User: What surface does this nanobody cover on its target, a LexA family protein from Tepidiforma?

Target: MRPLVSDLELLRAIAAHIEEHGVPPTYRELAQRVGIRHVSVAFYGTCRLIDRGWVRMAWFARSRAIRITDAGRAALDSATPAEVTA

Starting nanobody: EVQLVESGGGLVQPGGSLRLSCTASGMDSSEYFMGWYRQAPGNQRELAATIDFFGLTLYADSVKGRFTISRDKNTVYLQMNSLKPEDTAVYYCHLLELGYTISDSQYWGQGTQVTVSS

Backbone model:
Amino acid sequence: MRPLVSDLELLRAIAAHIEEHGVPPTYRELAQRVGIRHVSVAFYGTCRLIDRGWVRMAWFARSRAIRITDAGRAALDSATPAEVTA
Amino acid sequence: EVQLVESGGGLVQPGGSLRLSCTASGMDSSEYFMGWYRQAPGNQRELAATIDFFGLTLYADSVKGRFTISRDKNTVYLQMNSLKPEDTAVYYCHLLELGYTISDSQYWGQGTQVTVSS
Repeated sequence: MRPLVSDLELLRAIAAHIEEHGVPPTYRELAQRVGIRHVSVAFYGTCRLIDRGWVRMAWFARSRAIRITDAGRAALDSATPAEVTA
Repeated sequence: EVQLVESGGGLVQPGGSLRLSCTASGMDSSEYFMGWYRQAPGNQRELAATIDFFGLTLYADSVKGRFTISRDKNTVYLQMNSLKPEDTAVYYCHLLELGYTISDSQYWGQGTQVTVSS
């Protein structure tokens, strides 16, 4: 079984979408961005990120409810690949 | 417009059981997730259980083995066994509808109180 997208990869994809578009991704957009065929995997992956405290769901939002927390921002900062030493 | 009608909450002693139900109407798509989130006073709303349109389930670690989500078309049920005081919360039915385009939309029920008290 090929491994699923990691929690960190998913978090990076959310952050990148926000940077590029100024809004959080939908779950379908997130799935497309990380190459996941089934939106369920992106939604359930986001639920894992919520459990880790890296994102939260804005319950008041009808759509685009993913929000990166301070802990998620910190995880992104500390997980930045070593500077391109290449 | 999507509407969610919840029932089944109440007061129960520790170790007891409750069954929640939620019936959805007004969806434009057959592709939607249904589930239950819960919110205790002072806490954020958190997932308890969710089920997709293929029947694939996801549970919070805190409820695994005690709660069972099931789905019959547009109705979702949450069987809650071995209830603990920590399960006390307002339980909200949640629906995530996948549109035919890239959009999606979420909807919430009014909430039903579950109280587990010794």

Reply: It covers a helical face bearing V39, S40, F43, Y44 and C47, the neighboring Y27 and R28, and a strand and loop running from M57 to A65. Both chains are numbered sequentially, with no antibody scheme. All structures and effects here are computed, with outcomes drawn from a predicted interface score and unconfirmed by experiment. Each design is compared with the template, the best design so far.

User: What do I51F and L58T do in the binder's CDR2? I51 grazes target Y44, and L58 rests against Y44 and C47.

Reply: The design is far inferior by the score. F51 makes no consistent contact, T58 keeps only Y44, and binder F33 and T50 lose Y44. Threonine may be too short for this patch, though either substitution could be responsible.

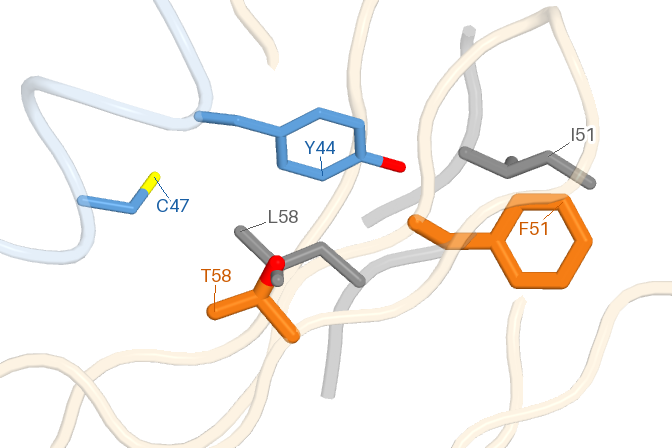
L58T and I51F near target Y44 and C47, with old side chains gray, new ones orange and target residues blue. Only one of the repeated predictions is pictured each time, with dashes for its possible hydrogen bonds; only those that persist from model to model count as bonds in the text.

User: And F33L with S103N? In CDR1, F33 meets target S40, F43 and Y44, while S103 in CDR3 brushes T26.

Reply: The predicted effect is positive, and this becomes the template. L33 keeps all three partners, and N103 hydrogen-bonds to target R64. The longer amide's reach may explain the gain, but the smaller leucine could also contribute.

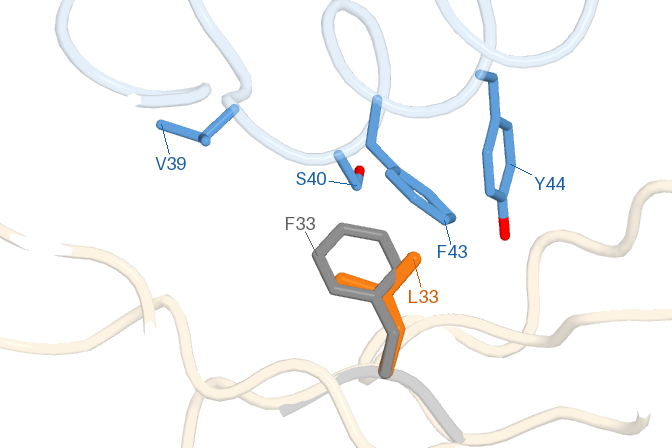
F33L beside target V39, S40, F43 and Y44.

User: What about I51P with L98E? I51 lies at the edge of target Y44, and L98 in CDR3 touches V39.

Reply: The predicted effect is strongly negative, and no reliable binding arrangement emerges. Proline could distort the strand leading into CDR2, and glutamate puts a charge against a nonpolar side chain.

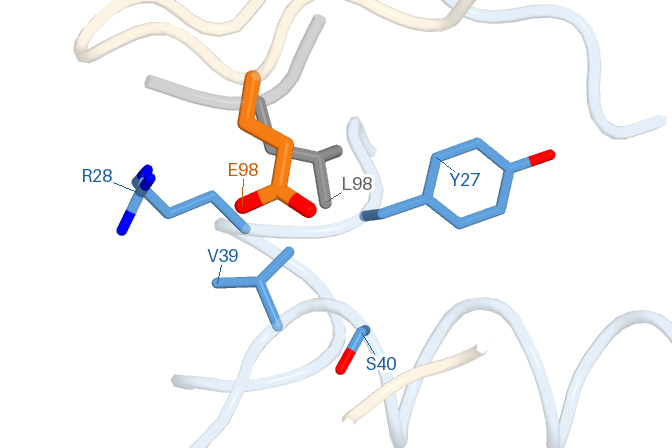
L98E overlaid on the template's pose, near target Y27, R28, V39 and S40.

User: How do F54Y and Y107L fare? F54 in CDR2 contacts target H38, and Y107 in CDR3 lies against R62.

Reply: The score is essentially unchanged, so the template stays. Y54 still meets H38, while L107, S105 and E1 of the binder all lack their former contacts with R62. Those contacts seem dispensable here.

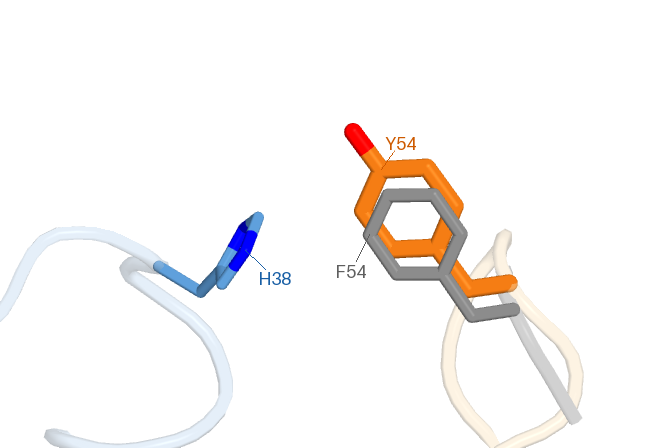
F54Y next to target H38.

User: Suppose L58, on target Y44 and C47, becomes tryptophan, and Y107A removes the ring lying against R62?

Reply: By the score, that design is much inferior. W58 adds target D51, A107 loses R62, and binder D104 loses its backbone hydrogen bond to Y27. Since the previous design tolerated losing the ring at 107, the bulky tryptophan is the likelier cause.

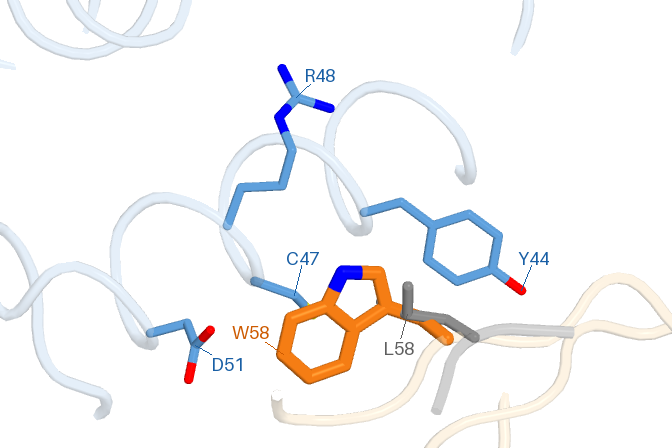
L58W among target Y44, C47, R48 and D51.

User: What happens with L96Y and D104Y in CDR3? L96 contacts target Y27 and F43; D104 touches T26 and Y27 and hydrogen-bonds to the Y27 backbone.

Reply: There is a large negative predicted effect, with the binder's placement left uncertain. Two large rings may crowd this region, and tyrosine lacks the compact carboxylate suited to accepting a backbone hydrogen bond.

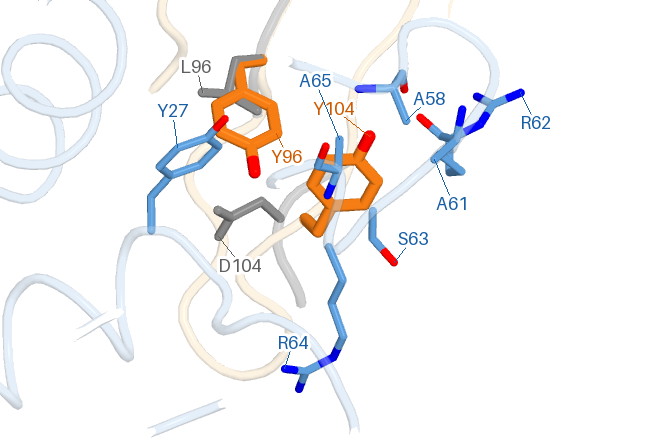
D104Y and L96Y overlaid on the template's pose, near target Y27, A58 and A61 to A65.

User: And F54A with L98F? F54 sits against target H38, and L98 against V39.

Reply: This design is superior by the score and becomes the template, retaining L33 and N103. A54 only skims H38, but F98 spans target Y27, V39, S40 and F43. Binder F53 gains V39, while L33 keeps only F43. The new ring probably fills a largely nonpolar hollow better than leucine, although F54A may share the credit.

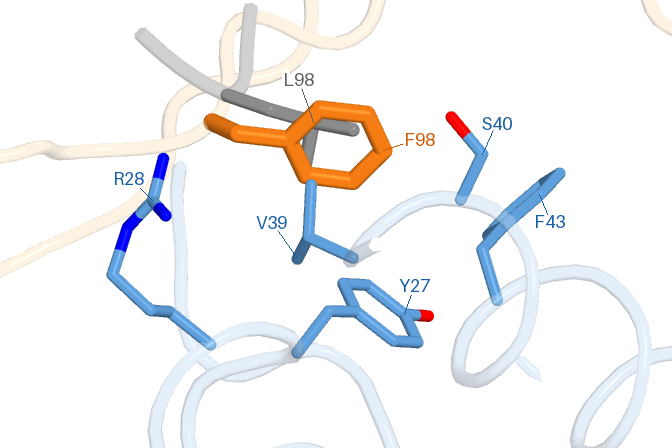
L98F among target Y27, R28, V39, S40 and F43.

User: What of L56N and D104I? L56 in CDR2 lies on target Y44 and hydrogen-bonds to it through its own backbone. D104 touches T26 and now bonds to the Y27 and R64 backbones.

Reply: It is markedly inferior by the score, and the prediction settles on no dependable complex. Isoleucine cannot make the aspartate's side-chain hydrogen bonds, and asparagine offers Y44 less nonpolar surface. Either loss might matter.

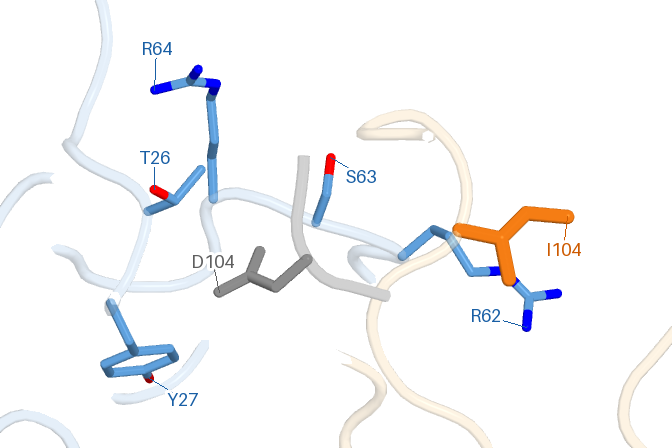
D104I overlaid on the template's pose, near target T26, Y27, R62, S63 and R64.

User: How about L96I and Q106Y? L96 meets target Y27 and F43. Q106, in CDR3, hydrogen-bonds to the A58 and A61 backbones and pairs backbones with R62.

Reply: The predicted effect is sharply negative. I96 keeps both partners. Y106 keeps the R62 pairing, touches Y27, S63 and A65, and bonds to the R64 and A65 backbones, but gives up A58 and A61. The new contacts may not replace glutamine's fit to this loop, though isoleucine's branching could also hurt.

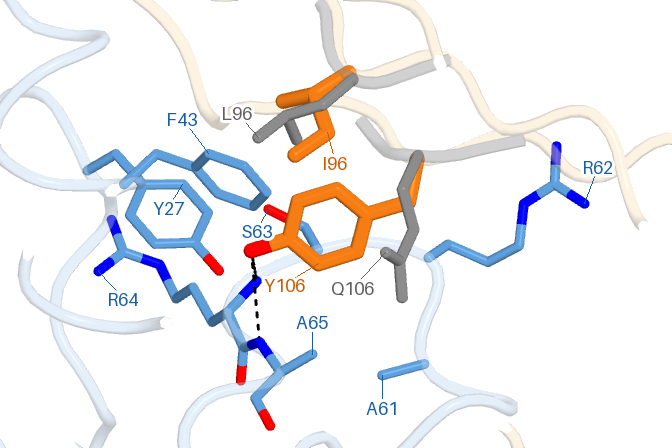
Q106Y and L96I near target Y27, F43 and A61 to A65.

User: What if Q106, with those same bonds, becomes glutamate, and S105G removes a side chain touching target R62?

Reply: The score makes this design far inferior. G105 hardly reaches R62, E106 keeps only the backbone pairing, and framework Y37 and W108 lose target M57. Unlike glutamine, a charged glutamate cannot donate hydrogen bonds to backbone carbonyls, which plausibly explains the drop. Glycine may also loosen CDR3.

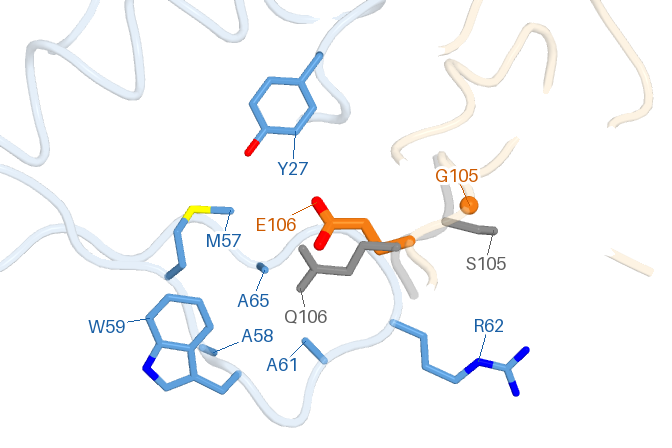
Q106E and S105G near target Y27, M57, A58, W59, A61, R62 and A65.

User: And D52M with I102Y? D52 in CDR2 hydrogen-bonds to target S40, while I102 in CDR3 has only a glancing contact with T26.

Reply: The predicted effect is negative. M52 touches S40 without the hydrogen bond, Y102 reaches target E29, and binder F98 loses F43. The serine hydroxyl probably prefers a polar partner, though the tyrosine's part is unresolved.

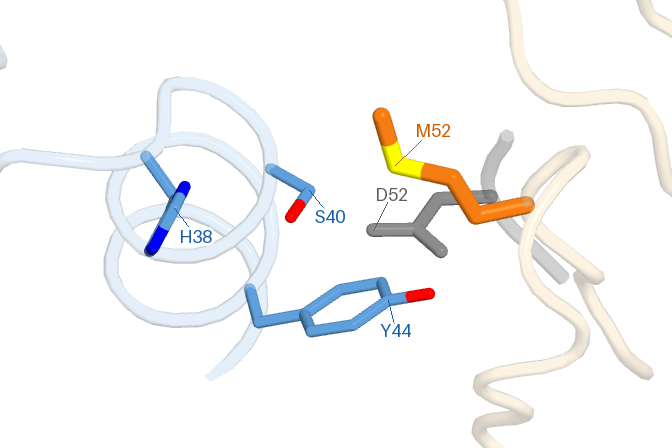
D52M near target H38, S40 and Y44.

User: What comes of T50M and L58R in CDR2? Both original residues touch target Y44, and L58 also meets C47.

Reply: The design is inferior by the score. M50 contacts F43 and Y44. R58 keeps C47 and forms a salt bridge with target D51, but leaves Y44, which also loses its bond to the binder's L56 backbone. An exposed salt bridge may be a poor trade for covering that ring.

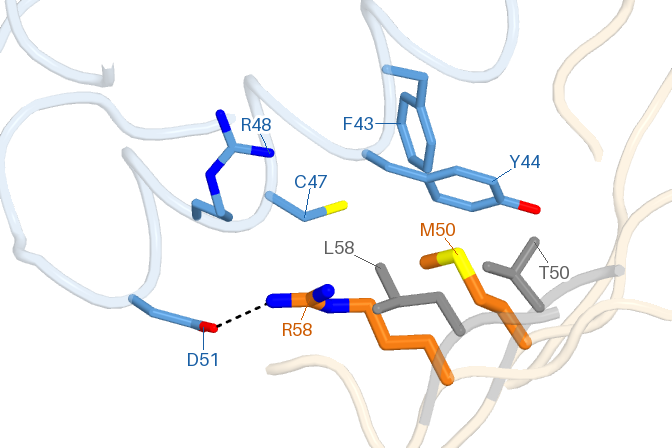
L58R and T50M near target F43, Y44, C47, R48 and D51.

User: What about L33Y and L56E? L33 touches target F43, and L56 has its side-chain contact and backbone bond with Y44.

Reply: The predicted effect is negative and large. Y33 reaches S40, F43 and Y44, while E56 keeps only the backbone bond. Binder D52 shifts from S40 to Y44, and binder E31 loses its salt bridge with R28. The ring may displace D52, and glutamate probably covers Y44 poorly.

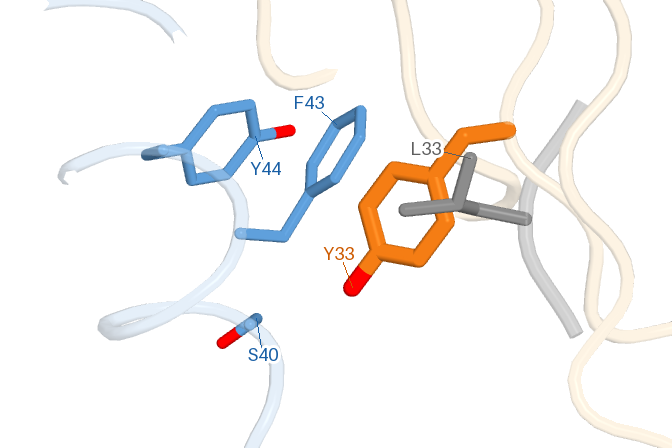
L33Y beside target S40, F43 and Y44.

User: And L33W with F98I? L33 contacts target F43, and F98 meets Y27, V39, S40 and F43.

Reply: This is greatly inferior by the score. W33 touches S40, F43 and Y44 and hydrogen-bonds to Y44, but I98 reaches only V39. The D52 bond to S40 and the E31 salt bridge vanish again. That recurrence suggests crowding by large polar rings at 33, while isoleucine likely underfills the hollow.

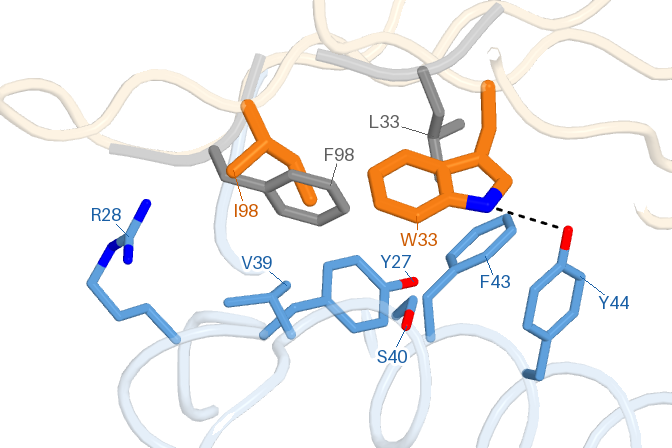
F98I and L33W near target Y27, R28, V39, S40, F43 and Y44.

User: How do D52N and F53Q compare? D52 hydrogen-bonds to target S40, and its CDR2 neighbor F53 rests on H38 and V39.

Reply: The predicted effect is neutral, and the template stands. N52 preserves the S40 bond and adds one from its backbone to Y44; Q53 has no lasting contact. Hydrogen bonding at 52 appears to matter more than charge, and the ring at 53 seems optional.

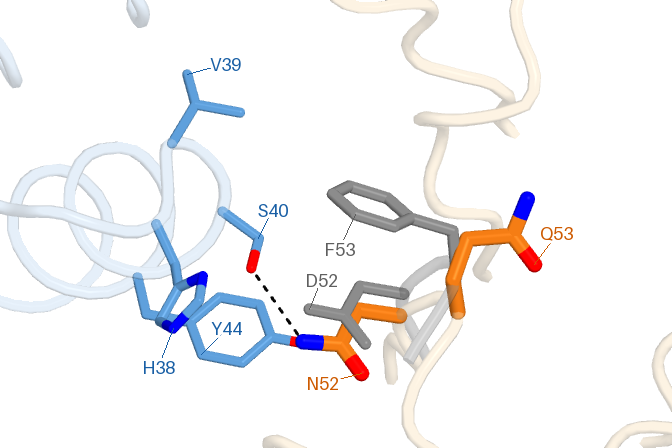
D52N and F53Q near target H38, V39, S40 and Y44.

User: What do T50Y and D52T do? T50 touches target Y44, and D52 bonds to S40.

Reply: They make the design far inferior by the score. Y50 moves to F43, T52 trades S40 for Y44, and binder F98 loses S40 and F43. Tyrosine may intrude on the space F98 uses, and threonine seems poorly shaped to bond with S40.

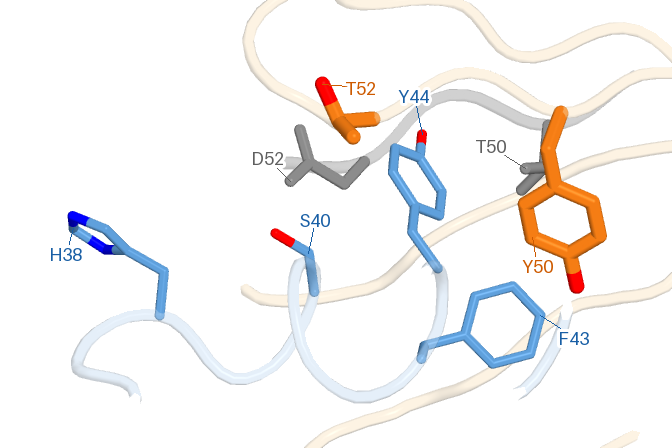
D52T and T50Y near target H38, S40, F43 and Y44.

User: Which design is best overall?

Reply: The template carrying F33L, F54A, L98F and S103N, which is superior to the start by the score and has a confidently predicted interface.

Its sequence: EVQLVESGGGLVQPGGSLRLSCTASGMDSSEYLMGWYRQAPGNQRELAATIDFAGLTLYADSVKGRFTISRDKNTVYLQMNSLKPEDTAVYYCHLLEFGYTINDSQYWGQGTQVTVSS

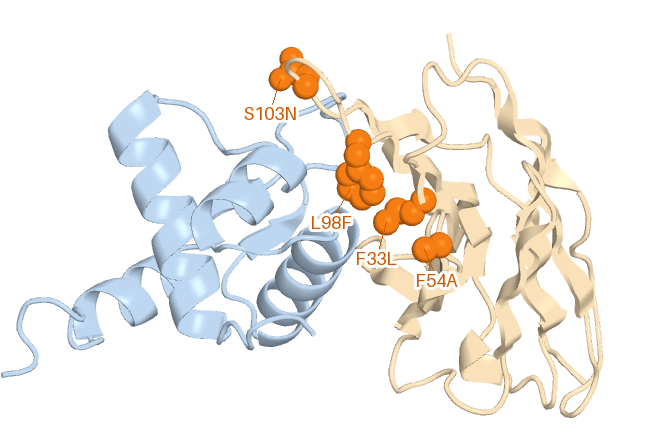
The final complex, with the target pale blue, the binder pale orange and the side chains that differ from the start as orange spheres.

User: So what does this target want from a binder?

Reply: Substitutions came in pairs, so individual preferences are inferences. On the helical face, the predictions favor nonpolar side chains of fitting size: phenylalanine at binder position 98 between target Y27, V39 and F43, leucines at 33 and 96 against F43, and leucines at 56 and 58 with a small threonine at 50 around Y44. Target S40 suits aspartate or asparagine at 52.

Along the target's loops, they favor precise hydrogen bonding: D104 to the Y27 and R64 backbones, Q106 to the A58 and A61 backbones, and probably N103 to R64. Framework Y37, R45 and W108 cover target M57 and W59, though they are never varied. Binder positions 53, 54 and 107 appear more forgiving.

The predictions disfavor charged replacements at 56, 58, 98 and 106, tyrosine or tryptophan at 33, bulk at 50, 58 and 96, and extra contacts gained at the expense of those hydrogen bonds.